Biochemist: The site on the molybdopterin synthase sulfur carrier subunit mixes greasy side chains with charged ones and ends in a glycine-tipped tail that offers little but backbone. How does a nanobody hold all of that?

The target sequence is: MKLTIKYFASIREQLERDEETVEIDARELTVDALRSTLAARDARSADALRMDRPVRAAVNLEMVTGEFVVREDSEVAFFPPVTGG

The starting nanobody is: EVQLVESGGRLVRTGGSLRLSCAASGLTSSFDVLSWFRQAPGKEREVVADINWSGSETWHADFVKGRFTISRDNAKNTVYLQMNSLKPEDTAVYYCARASLDKGLEADHWGQGTQVTVSS

The two are predicted to dock like this:
Amino acid sequence: MKLTIKYFASIREQLERDEETVEIDARELTVDALRSTLAARDARSADALRMDRPVRAAVNLEMVTGEFVVREDSEVAFFPPVTGG
Amino acid sequence: EVQLVESGGRLVRTGGSLRLSCAASGLTSSFDVLSWFRQAPGKEREVVADINWSGSETWHADFVKGRFTISRDNAKNTVYLQMNSLKPEDTAVYYCARASLDKGLEADHWGQGTQVTVSS
Repeated sequence: MKLTIKYFASIREQLERDEETVEIDARELTVDALRSTLAARDARSADALRMDRPVRAAVNLEMVTGEFVVREDSEVAFFPPVTGG
Repeated sequence: EVQLVESGGRLVRTGGSLRLSCAASGLTSSFDVLSWFRQAPGKEREVVADINWSGSETWHADFVKGRFTISRDNAKNTVYLQMNSLKPEDTAVYYCARASLDKGLEADHWGQGTQVTVSS
């Protein structure tokens, strides 16, 4: 399955990227599973997306929990909590 | 134009409860996220809670979990912060703010703030 991943604020800065396309060898997975898969790729991703960090997620511009199931051609965004500028 | 007006801040005793209101107008997008921030004297503003457009998803900072609850009434375009078990360290000016999902959840509109004071 093909996904677009967007990263914002401190997550974007830590990964030094704002967007990527990934291909997952599954028809669907949860946001938590996706986050763990991305975190497993390298040390920078492991730190930026570590599961004890307060990371917010949205799928197709709708806020979701980690249990939300992501499907083909979805856009997934990861943010820190709302920042005050 | 987006306008946010907070109300309900007052002096309460430790252990007391208080509900803040944020009357919102000019919100036109389902990407809008409303939040409560607070700022104690000499400290940086910190996010307390947020809520999405429909009210279906909420988030609370760990330091207020179990004590504060964000909610909204879409018919009144009003967001609330129910504060229970208040402590002196909750003393701050509380601000309502708007951020957008498509702009990375950075707050870009603010109310004037409402003072909450928790006495010993």

Structural biologist: Every structure and binding effect here is computed, not measured at the bench. Numbering runs sequentially along each chain, not by an antibody scheme. At the start, the binder's CDR loops cover target L61 to M63, R56 and F79, while CDR3 and the framework hold the tail around T83. Each round modifies the incumbent, the best design so far.

Biochemist: What does E57→V do in the binder's CDR2?

Structural biologist: The modelled interaction gets much stronger, and this becomes the incumbent. Glutamate rests against target M63, while valine touches both M63 and V64. Binder S35 also gains target V82, and binder L105 gains target R56. A compact, uncharged side chain probably suits this hydrophobic patch better than a carboxylate.

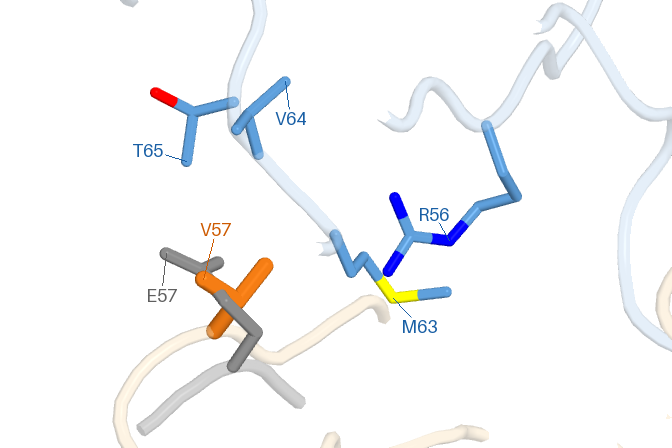
E57→V beside target R56, M63, V64 and T65, with the old side chain gray, the new one orange and target residues blue. Each close-up shows one of several predicted models, with close polar atoms joined by dashes; the description keeps to bonds found in a majority of the models.

Biochemist: And L105→I, in CDR3?

Structural biologist: It is predicted to diminish binding, so leucine stays. Isoleucine keeps target F79, V82 and the backbone hydrogen bond to T83, but loses R56 and M63. Branching nearer the backbone seems to limit its reach, and contacts gained elsewhere don't compensate.

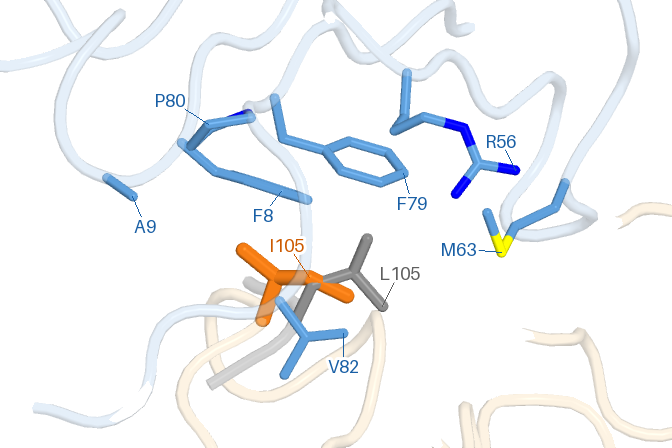
L105→I among target R56, M63, F79 and V82.

Biochemist: What about the same replacement earlier in CDR3, L101→I?

Structural biologist: That is predicted to boost binding, and it carries forward. The side chain keeps target E62 and M63 and trades F79 for L61. The isomers are similarly greasy, so shape is the likely reason.

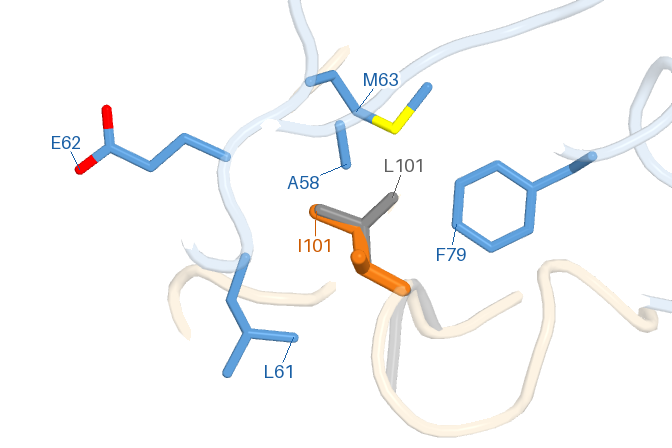
L101→I near target L61, E62, M63 and F79.

Biochemist: How does D50→Y in CDR2 fare with D102→L, L105→I and E106→H in CDR3?

Structural biologist: The modelled interaction gets much weaker, and the incumbent stands. No reliable binding arrangement emerges, so the new contacts are unknown. Binder D50 normally forms a salt bridge with target R56, which tyrosine cannot do, and I105 is already unfavorable alone, but I can't divide the blame.

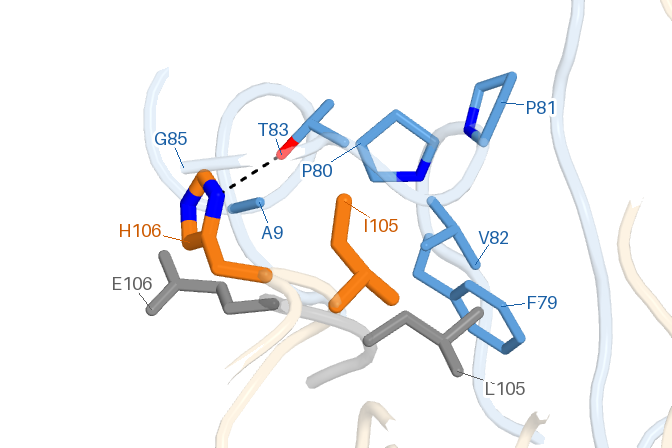
L105→I and E106→H with target F79, V82, T83 and G85.

Biochemist: Suppose the round combines D50→E, A99→Y, L105→M and E106→S.

Structural biologist: Predicted binding falls sharply, again without a dependable placement, and nothing is kept. Glutamate preserves the charge at binder position 50 but lengthens it, while tyrosine adds bulk where CDR3's A99 only grazes target V82. Crowding is possible, though unproven.

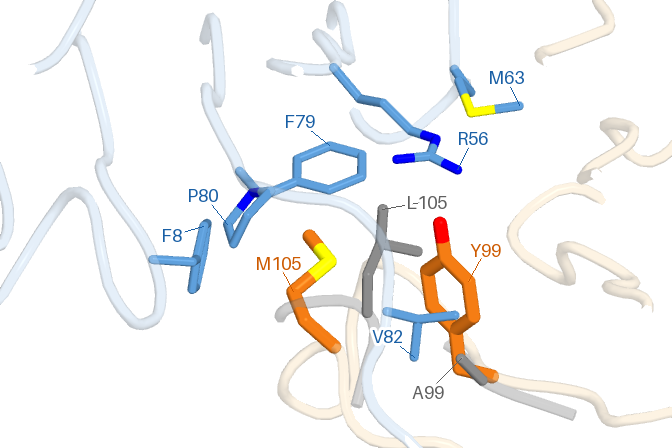
L105→M and A99→Y with target R56, M63, F79 and V82.

Biochemist: And D50→E, N52→R, L105→D and E106→D?

Structural biologist: This set is also predicted to diminish binding greatly and is dropped. The complex is too uncertain to read. I suspect a cost in putting aspartate where binder L105 meets target M63, F79 and V82, or arginine where CDR2's N52 meets M63, but neither is isolated.

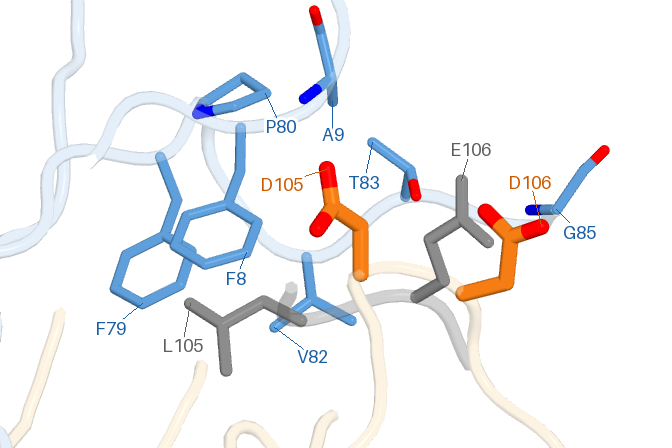
L105→D and E106→D, laid onto the earlier design's pose, near target F79, V82, T83 and G85.

Biochemist: What comes of S29→D in CDR1 with V57→E, I101→L and E106→K?

Structural biologist: A much weaker modelled interaction, so the incumbent holds. Binder position 29 stays off the target and 106 only skims the tail. Binder E57 retains target M63 and V64, and L101 even adds target F79, so contacts explain little. The round does undo two favorable replacements, which plausibly accounts for the drop.

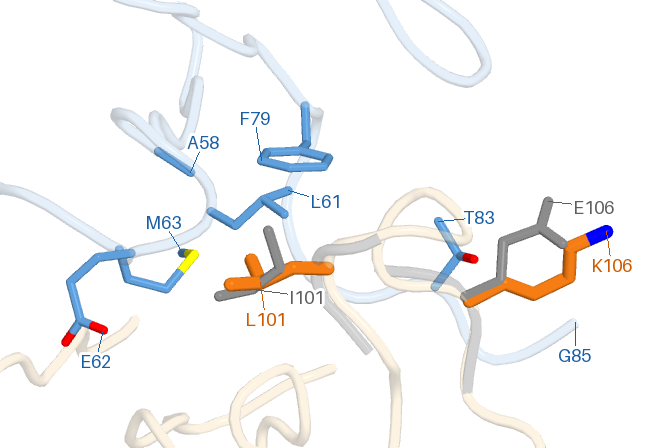
I101→L and E106→K with target L61, E62, M63, F79, T83 and G85.

Biochemist: Take F31→S and D32→Y in CDR1, with S100→R and E106→I in CDR3.

Structural biologist: Together they are predicted to boost binding, and all four enter the incumbent. Where F31 leans on target L61, serine hydrogen-bonds to that residue's backbone. Binder positions 32 and 100 make no lasting contact before or after, and I106 just brushes target T83 and G85. Binder S35 and N52 lose their packing against target V82 and M63, respectively. The new hydrogen bond may help, but the credit belongs to the group.

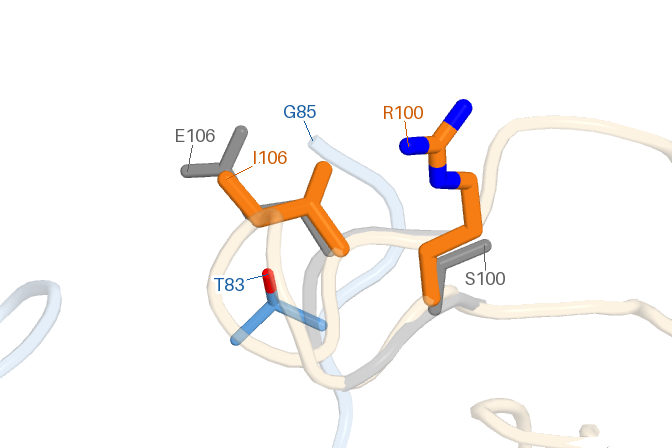
E106→I and S100→R with target T83 and G85.

Biochemist: What happens with S35→R, in CDR1?

Structural biologist: The modelled interaction gets far weaker, so serine remains. It sits lightly against target V82, whereas arginine brings a positive charge near target R56. The binder shifts, and its framework F37 slides from target V82 and T83 toward G85. Repulsion and bulk probably both contribute.

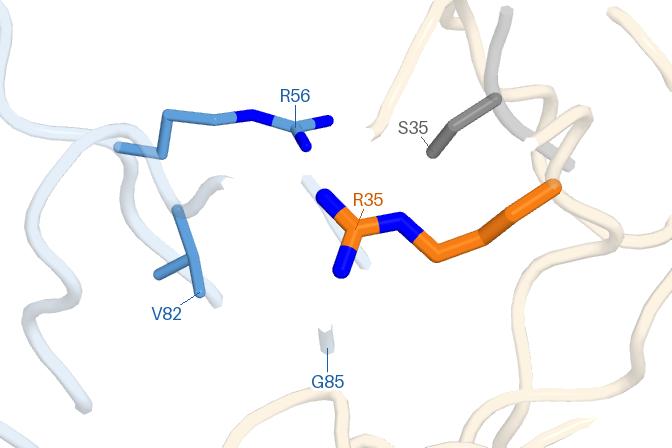
S35→R near target R56, V82 and G85.

Biochemist: And G104→M, in CDR3?

Structural biologist: Predicted binding drops steeply, and glycine stays. Glycine scarcely reaches target F8 and F79; methionine lies against F8, and binder I101 picks up F79. Those added contacts don't explain the loss. Perhaps the loop needs glycine's backbone freedom or small size.

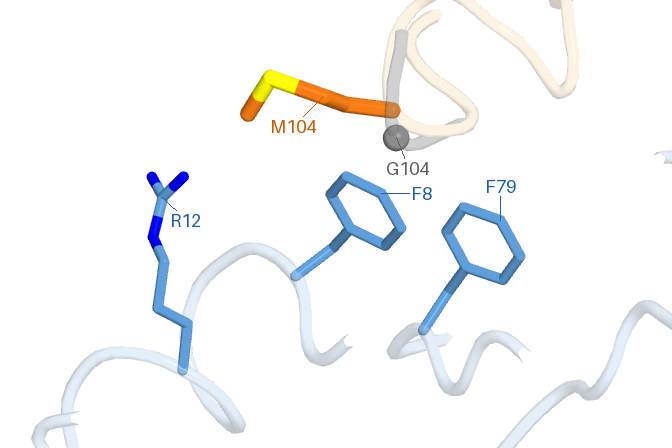
G104→M beside target F8, R12 and F79.

Biochemist: How about V33→I and L34→I in CDR1, W53→R in CDR2, and I106→E?

Structural biologist: The modelled interaction gets weaker, and the incumbent is unchanged. Binder I33 adds target V82 to its M63 contact, E106 settles against target G85, and position 34 stays out of the interface. But W53's hydrogen bond to target E62 disappears, and arginine finds no stable partner despite its complementary charge. Binder I101 loses E62 as well, so a looser hold there may be the cost.

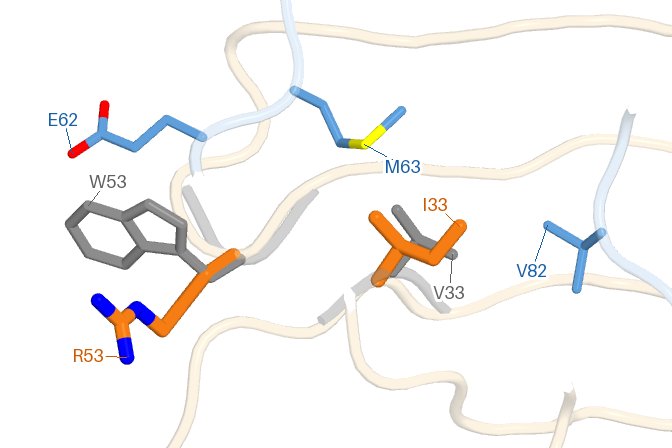
V33→I and W53→R with target E62, M63 and V82.

Biochemist: What does G104→K give?

Structural biologist: It is predicted to diminish binding greatly and isn't kept. Lysine reaches target F8 but approaches the positively charged R12, and binder I101 and L105 both lose target M63, despite gains elsewhere. Repulsion may add to the damage, but neutral methionine also fares badly, so losing glycine is the likelier shared cause.

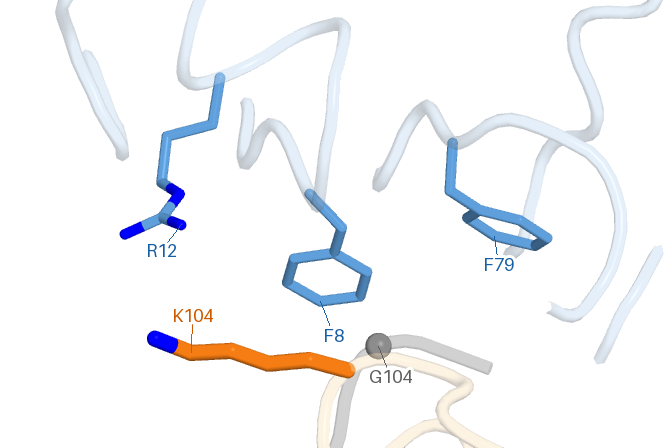
G104→K beside target F8, R12 and F79.

Biochemist: And S31→I, D50→Y, G104→T and A107→G together?

Structural biologist: The modelled interaction becomes far weaker, with no trustworthy placement, so the set is discarded. It removes the serine that bonds to target L61, the acid paired with target R56, and G104. Glycine at 107 could still make alanine's backbone hydrogen bond to target T83, but the individual effects can't be separated.

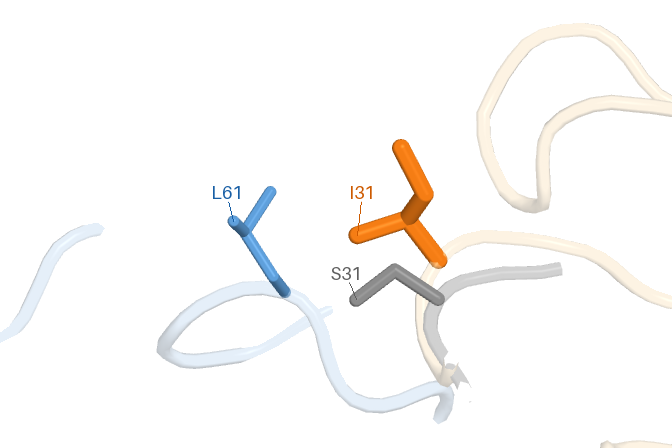
S31→I, laid onto the earlier design's pose, beside target L61.

Biochemist: Back in CDR2, what about V57→Y?

Structural biologist: Expected binding is much weaker, and valine stays. Tyrosine keeps target M63 and V64, adds T65 and hydrogen-bonds to R56. However, binder S31 loses its bond to target L61, and binder I101 loses target E62. The ring may win local contacts by disturbing the fit elsewhere.

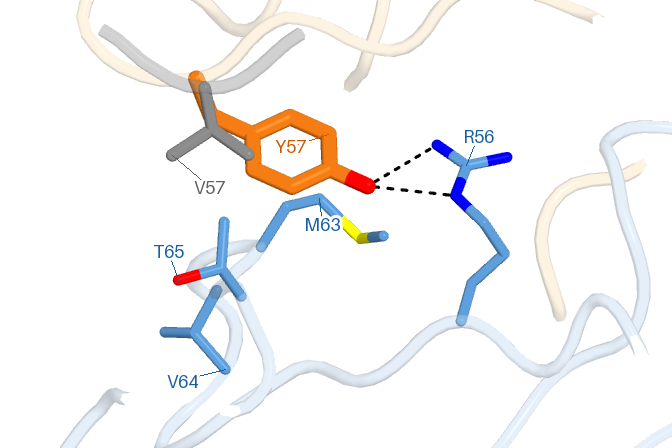
V57→Y among target R56, M63, V64 and T65.

Biochemist: How does the round with S35→L, D50→Q, W59→S and I106→T go?

Structural biologist: It is predicted to diminish binding severely, and none of it carries forward. There is no credible arrangement to inspect. In the incumbent, D50 pairs with target R56, while CDR2's W59 lies against R56 and P81. Removing both the charge and the ring plausibly leaves that arginine poorly accommodated, although the other replacements may matter too.

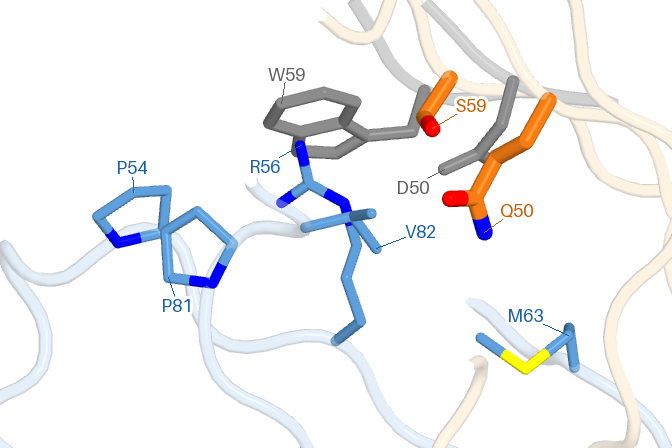
W59→S and D50→Q with target P54, R56, P81 and V82.

Biochemist: And S31→T, in CDR1?

Structural biologist: Predicted binding is essentially unchanged, so the incumbent keeps serine. Threonine rests against target L61 instead of hydrogen-bonding to its backbone, and binder I101 loses target E62. That suggests the hydrogen bond is dispensable when a small side chain offers packing in its place.

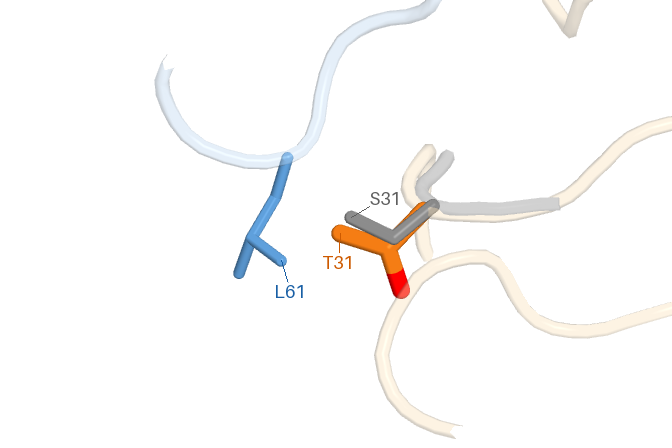
S31→T beside target L61.

Biochemist: What does V57→W do?

Structural biologist: The modelled interaction gets much weaker, and valine again stays. Tryptophan keeps target M63 and V64, adds R56 and hydrogen-bonds to the V64 backbone. Binder S31 and I101 lose the same contacts as with tyrosine. Since S31→T gives those up harmlessly, they may be symptoms of a ring too large for the site, rather than the cause.

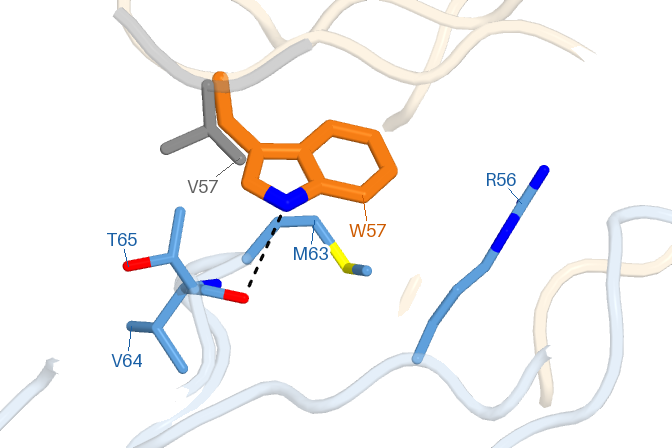
V57→W among target R56, M63, V64 and T65.

Biochemist: Which design comes out best overall?

Structural biologist: The one carrying F31→S, D32→Y, E57→V, S100→R, L101→I and E106→I. Its modelled interaction is far stronger than the starting design's, and its interface is predicted with confidence.

Its sequence is: EVQLVESGGRLVRTGGSLRLSCAASGLTSSSYVLSWFRQAPGKEREVVADINWSGSVTWHADFVKGRFTISRDNAKNTVYLQMNSLKPEDTAVYYCARARIDKGLIADHWGQGTQVTVSS

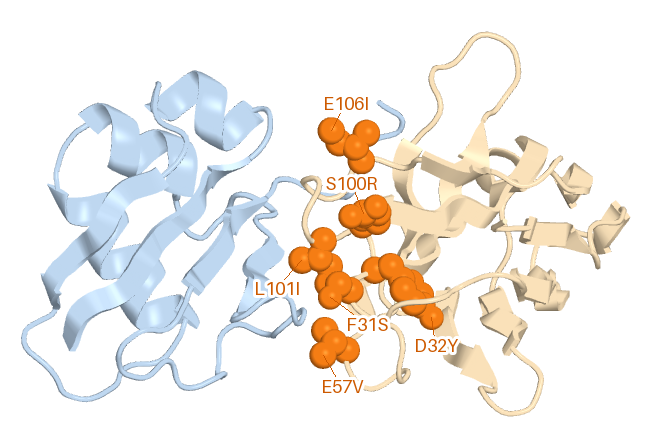
The whole final complex, with the target pale blue, the binder pale orange and side chains that differ from the start as orange spheres.

Biochemist: So what does this target want from a binder?

Structural biologist: The predictions favor aliphatic side chains of particular shapes: binder V57 on target M63 and V64, I101 across target L61 to M63, and L105 spanning target R56, M63, F79 and V82. The tail is held by backbone hydrogen bonds from binder L105 and A107 to target T83, with framework aromatics F37 and W110 alongside.

They also favor keeping binder D50 and W59 around target R56, and binder W53 bonded to target E62, though that evidence comes only from combined replacements. Serine or threonine serves at binder position 31.

They disfavor glutamate or large rings at binder position 57, arginine at 35 near target R56, and replacing G104. On this surface, a larger side chain often adds contacts while weakening the predicted binding.